Student: How does a binder grip a patch where small residues and tyrosine rings lie beside charged side chains? The target is a DUF4180 domain-containing protein from Deinococcus, and the design is a 94-residue minibinder.

Target sequence: MRSTPLMPTIRTAADLGLRLRTAADIPDLIGAAYGADSVILHADDLAPEFLDLRSGLLGELFQKATNYRLPLALVLADTDAYGPRFSELALEHRQHPLICFFDSEEAARAWLERV

Starting binder: SEEELSEEEWEEIKEKLEKIAEIFEEVSELLPDNEKLQIKIAMFLDYIEHVKNREGRRLEYFKRILRILRDYLFPQLEEEDRERAEEKLDEIVN

Predicted starting complex, target first:
């Protein structure tokens, strides 16, 4: 009998009981998402250091998600609020096959259902 | 919120994780045509290595790895393969 769901299983960091504060949280998120097809991260799920591109933490997260082909949607009300380099990062990802930025969870879910 | 294990307790956990990694590899060999699963198993093996080298010695990390096997990987095996894998895991955990 088929066990594969018709719709992808999408999990938020809150669903997984996690926030991303340090580099060690990246593999913890990956492990906690074992049954998920994709993950949504909201701004409140990320410590300020992750949103500061000088830390390299967001880059590490993106590399892991890409390596394991885990679709990742970031929901941020205004990417411009985090500075011009962050806006450039979001723009660079507008057509990325696995990692995109959205201003609402609804938009993120719609995209994740198509990836 | 979970207390850290002693260094001695953690070494026992790491020894168990080494044997558990073999079970992950065996599941991979039993389901070679499932490409999504192969990527996930590679991810889980990397996660096991991360846990073994993590400074925090928390039992919850070990429990999560057990849930991956029991709740995600073993249900994908045919009955006979699943029974053998579960028996092997029980011998490691006990």
């Amino acid at each position: 009998m088929r066990s594969t769901p018709l719709m992808p299983t999408i999990r938020t960091a809150a669903d997984l009981g996690l926030r991303l504060r340090t580099a060690a949280d990246i593999p913890d998120l990956i492990g906690a998402a074992y049954g998920a097809d994709s993950v949504i991260l909201h701004a409140d799920d990320l410590a300020p250091e992750f949103l500061d591109l000088r830390s390299g933490l967001l880059g590490e997260l993106f590399q892991k998600a890409t390596n394991y082909r885990l679709p990742l949607a970031l929901v941020l009300a205004d990417t411009d609020a985090y500075g011009p380099r962050f806006s450039e990062l979001a723009l660079e990802h507008r057509q990325h096959p696995l990692i995109c930025f959205f201003d609402s969870e609804e938009a993120a879910r719609a995209w994740l259902e198509r990836v | 919120s979970e207390e850290e294990l002693s260094e001695e307790e953690w070494e026992e956990i790491k020894e168990k994780l080494e044997k558990i990694a073999e079970i992950f590899e065996e599941v991979s060999e039993l389901l070679p045509d499932n490409e999504k699963l192969q990527i996930k198993i590679a991810m889980f093996l990397d996660y096991i290595e991360h846990v073994k080298n993590r400074e925090g010695r928390r039992l919850e990390y070990f429990k999560r790895i057990l849930r991956i096997l029991r709740d995600y990987l073993f249900p994908q095996l045919e009955e006979e393969d699943r029974e053998r894998a579960e028996e092997k895991l029980d011998e490691i955990v006990n």

Tutor: It has to cover nonpolar surface while leaving the charges with partners or water. Here, binder helices 2 and 3 and a loop face that patch. All structures and outcomes we discuss are computed, so experiments might disagree.

Student: How would R64F with Y72S, both in helix 3, change the interaction?

Tutor: It likely wouldn't change predicted binding, so the starting design remains our baseline. F64 keeps arginine's contact with target A32 and adds G31, while the smaller S72 keeps target Y34 but loses G35. The effects could offset each other.

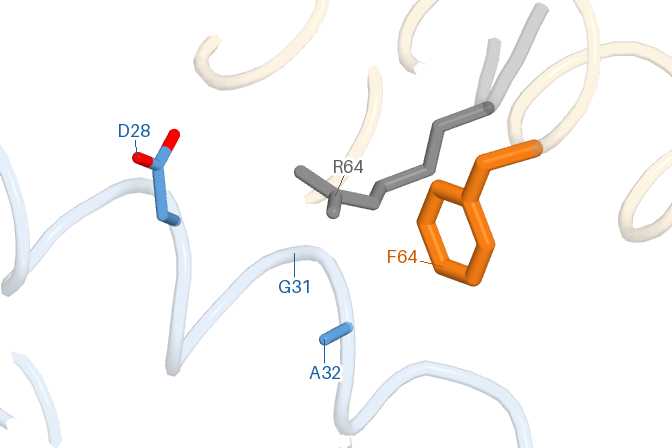
R64F near target D28, G31 and A32, with the old side chain gray, the new one orange and target residues blue. The close-ups each come from a single predicted structure, whose polar contacts are dashed; the text counts only contacts that most of the models share.

Student: Does the K36R mutant hold on as well as before?

Tutor: Yes, about as well in the prediction, and the baseline stays. Either positive side chain at this helix 2 position forms a salt bridge with target D37.

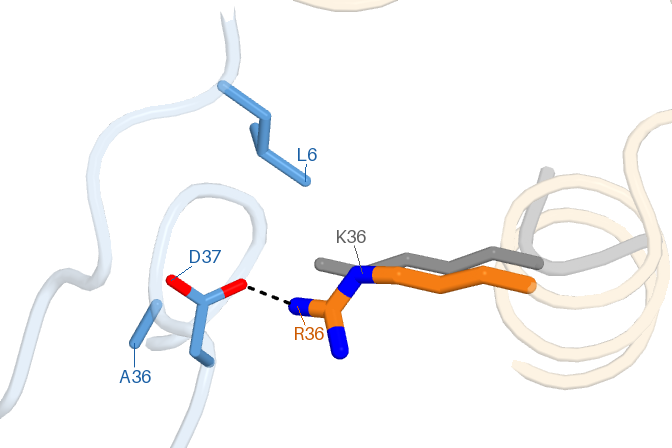
K36R near target L6, A36 and D37.

Student: Is H50F with R67E predicted to strengthen or weaken binding?

Tutor: Neither; it stays about the same, and the pair is dropped. In helix 2, F50 still rests against target A24 and P27 but cannot make histidine's hydrogen bond to D28. Binder position 67 only grazes target Y34 with either charge.

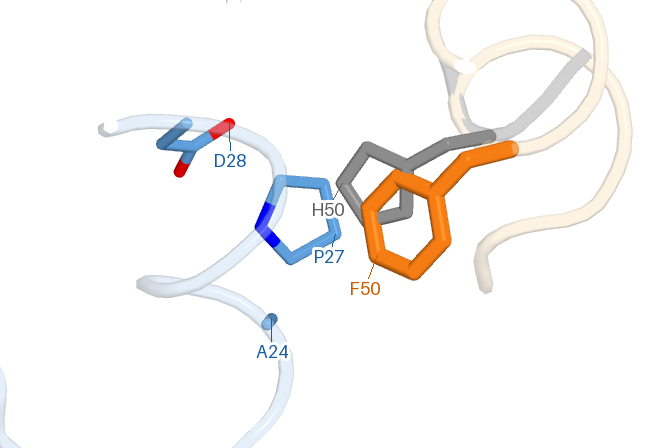
H50F near target A24, P27 and D28.

Student: How would H50F with D71Q change the interaction?

Tutor: It would strengthen predicted binding, and this mutant becomes the baseline. F50 lies against target P27 and D28, while position 71 in helix 3 gives up a faint contact with target Y34. Binder K40 and M43 now pack against that tyrosine, although K36 loses its salt bridge. Neither substitution appears alone, so I can't divide the credit.

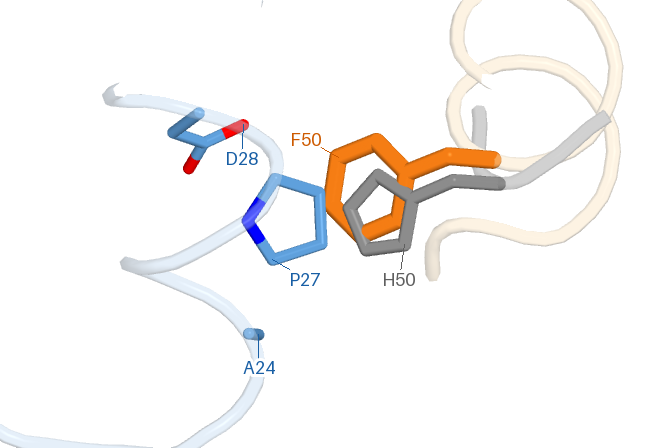
H50F beside target A24, P27 and D28.

Student: Does Y72L keep the same hold?

Tutor: No, it is predicted to hold far less well. Tyrosine covers target Y34 and G35, whereas leucine hardly reaches Y34, and binder K40 loses its hydrogen bonds and packing there. The ring may support this arrangement, though serine is tolerated alongside R64F in the starting design, so context seems to matter.

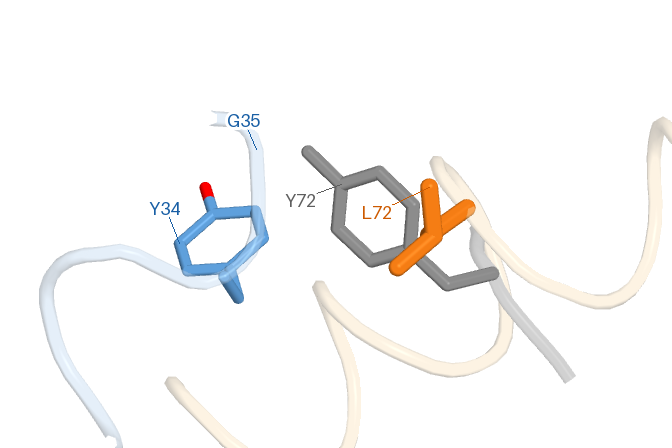
Y72L near target Y34 and G35.

Student: Should we expect L73I to strengthen or weaken binding?

Tutor: Expect it to weaken binding greatly. This helix 3 leucine only brushes target Y34, isoleucine makes no lasting contact, and binder K36 regains its salt bridge. The contacts don't explain so large a loss.

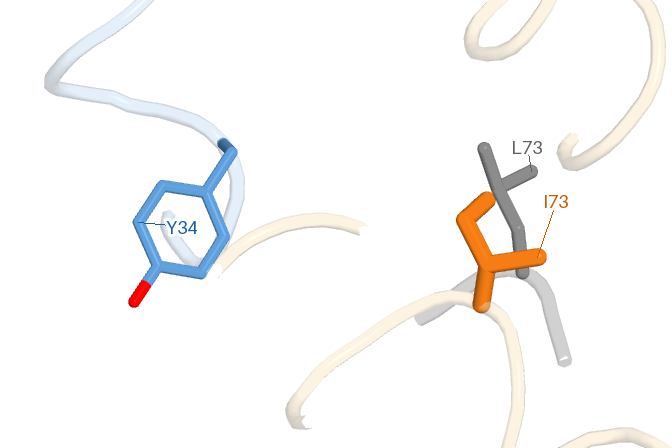
L73I near target Y34.

Student: What would D46I with I68F do?

Tutor: It would sharply weaken predicted binding. In the baseline, D46 in helix 2 hydrogen-bonds to and lies against target Y68, while I68 in helix 3 meets target Y34. The mutant has no reliable placement. A lost hydrogen bond or crowding by the new ring could be responsible.

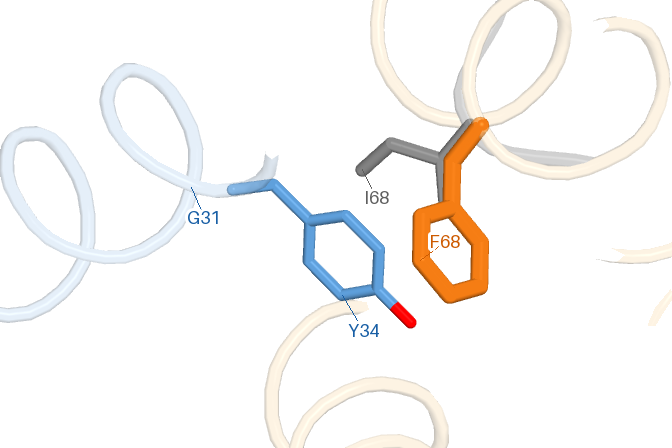
I68F near target G31 and Y34, with the mutant overlaid on the earlier design's pose.

Student: Does I39E hold on as well as the baseline?

Tutor: No, its modelled hold is far weaker. Isoleucine in helix 2 packs against target Y68 and R69. Glutamate forms a salt bridge with R69 instead, but the binder shifts and loses contacts around target Y34 and G35. Charge pairing apparently cannot replace that nonpolar packing.

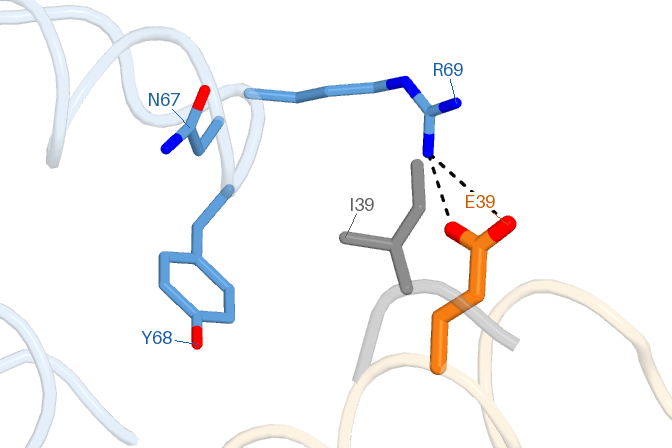
I39E near target N67, Y68 and R69.

Student: Is F44D predicted to strengthen or weaken binding?

Tutor: To weaken it severely. F44 in helix 2 sits against target Y34, and the mutant cannot be placed with confidence. Plausibly, a charged carboxylate is costly to strip of water beside that ring.

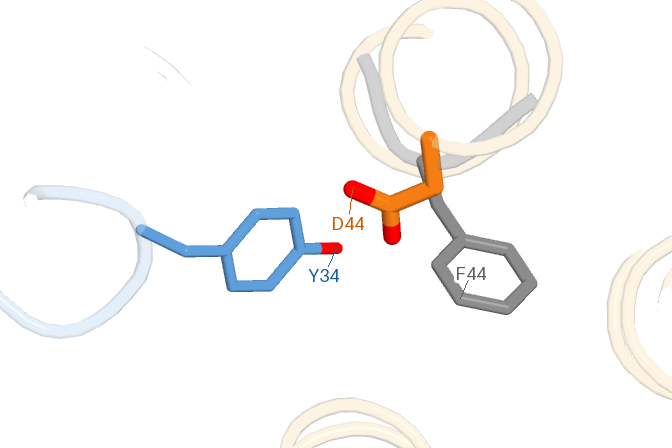
F44D near target Y34, with the mutant overlaid on the earlier design's pose.

Student: How would F50N change the interaction?

Tutor: It would weaken it, by the prediction. Asparagine keeps target P27 but loses phenylalanine's contact with D28, and a new salt bridge from binder D46 to target K64 doesn't compensate. A small polar side chain probably covers this patch less well.

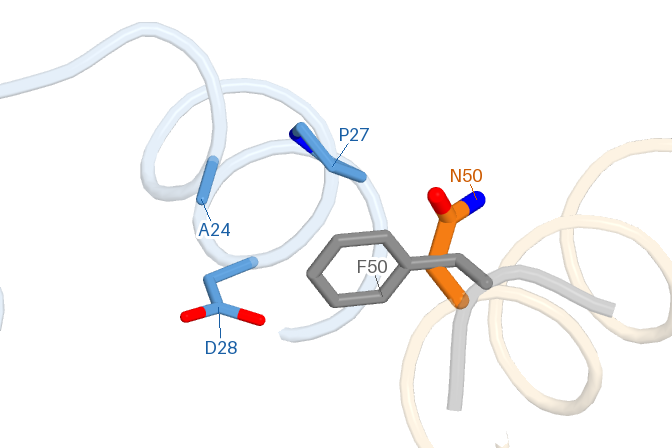
F50N near target A24, P27 and D28.

Student: Does F50Y hold on as well as the baseline?

Tutor: No, it is predicted to hold less well, so F50 stays. Tyrosine keeps target P27 and swaps packing against D28 for a hydrogen bond. That bond may not repay the cost of taking the hydroxyl out of water.

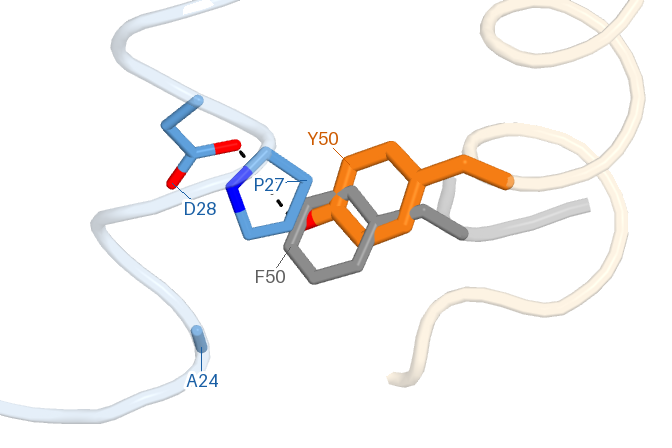
F50Y near target A24, P27 and D28.

Student: Is M43F expected to strengthen or weaken binding?

Tutor: It is expected to strengthen it greatly, and it joins the baseline. Methionine in helix 2 touches target I30, Y34 and Y68; phenylalanine keeps these and adds G31. Glycine has no side chain, so it may leave room that a flat ring fills well. Binder Y47 also moves from target G31 to P27 and D28, hydrogen-bonding to the latter, while binder F44 loses its packing against target Y34.

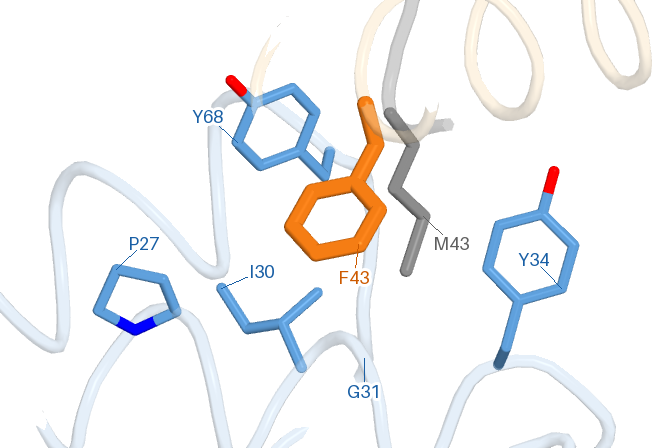
M43F among target P27, I30, G31, Y34 and Y68.

Student: What would F44I with R54D do to the interaction?

Tutor: It would weaken predicted binding drastically, leaving no trustworthy pose. F44 now only skims target Y34, while loop residue R54 forms a salt bridge with target D28. Aspartate could repel D28, but losing the ring at position 44 may also contribute.

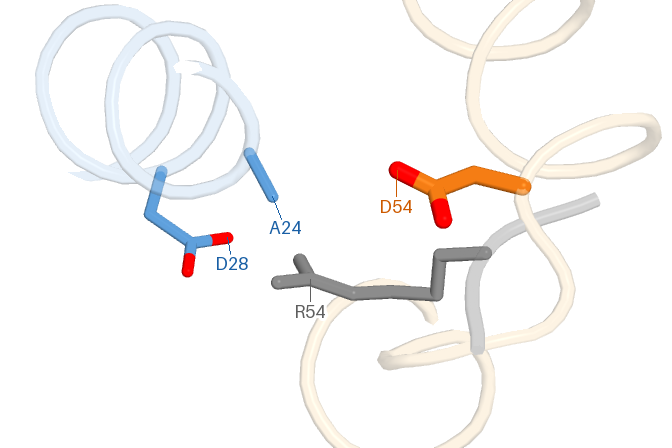
R54D near target A24 and D28.

Student: Does I39N keep the baseline's hold?

Tutor: No, its computed hold is weaker. Asparagine retains isoleucine's contact with target R69 but loses Y68, and binder K40 and F43 stop packing against target Y34. Together with I39E, this suggests that the position prefers a nonpolar side chain.

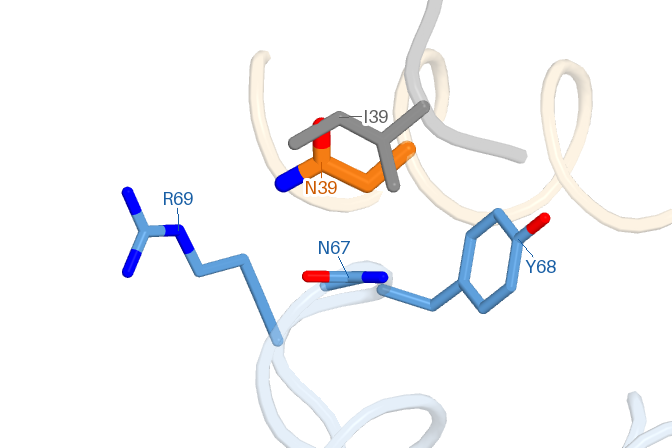
I39N near target N67, Y68 and R69.

Student: Is R54E predicted to strengthen or weaken binding?

Tutor: To weaken it greatly. The salt bridge with target D28 disappears, glutamate finds no stable partner, and binder K40 and F43 again lose packing against target Y34. This substitution stands alone, so it better supports the inference that positive charge matters here.

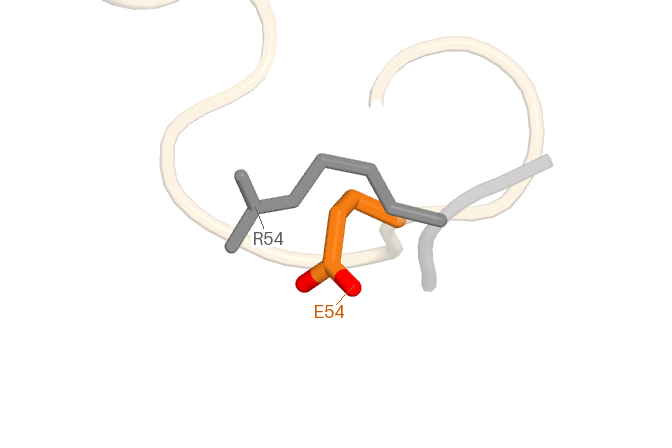
R54E with the old binder overlaid on the new pose and no target residue near enough to draw.

Student: How would R64Y change the interaction?

Tutor: It would make predicted binding far weaker, so the baseline stays. R64 now forms a salt bridge with target D28 and lies across G31 and A32; the mutant has no dependable pose. Losing the charge may be the cause. R64 lacks that bridge in the starting design, which could explain why R64F with Y72S is tolerated there.

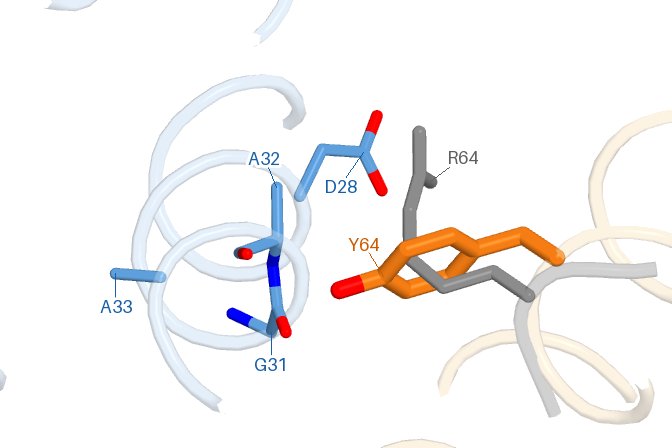
R64Y near target D28, G31, A32 and A33.

Student: Which design is best overall?

Tutor: The one carrying M43F, H50F and D71Q. It is predicted to bind far better than the start, with a confidently modelled interface.

Final binder: SEEELSEEEWEEIKEKLEKIAEIFEEVSELLPDNEKLQIKIAFFLDYIEFVKNREGRRLEYFKRILRILRQYLFPQLEEEDRERAEEKLDEIVN

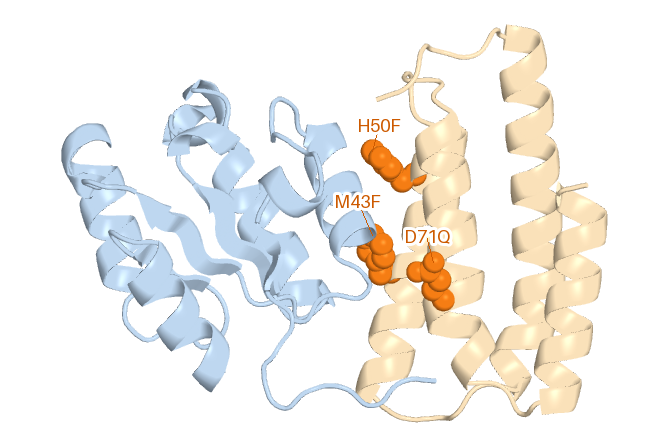
The final complex, with the target pale blue, the binder pale orange and side chains that differ from the start as orange spheres.

Student: So what does this target want from a binder?

Tutor: The predictions favor nonpolar side chains along binder helix 2: F43 against target I30, G31, Y34 and Y68, I39 against target Y68 and R69, and F50 over target A24 and P27. They also favor arginines at binder positions 54 and 64, paired with target D28. In the best design, binder K40, I68 and Y72 surround target Y34, while binder D46 and Y47 hydrogen-bond to target Y68 and D28, respectively.

They disfavor polar replacements at binder positions 39 and 50, negative charge at 44 or 54, and the substitutions R64Y, Y72L and L73I. They also argue against giving up nonpolar packing just to gain a salt bridge or hydrogen bond.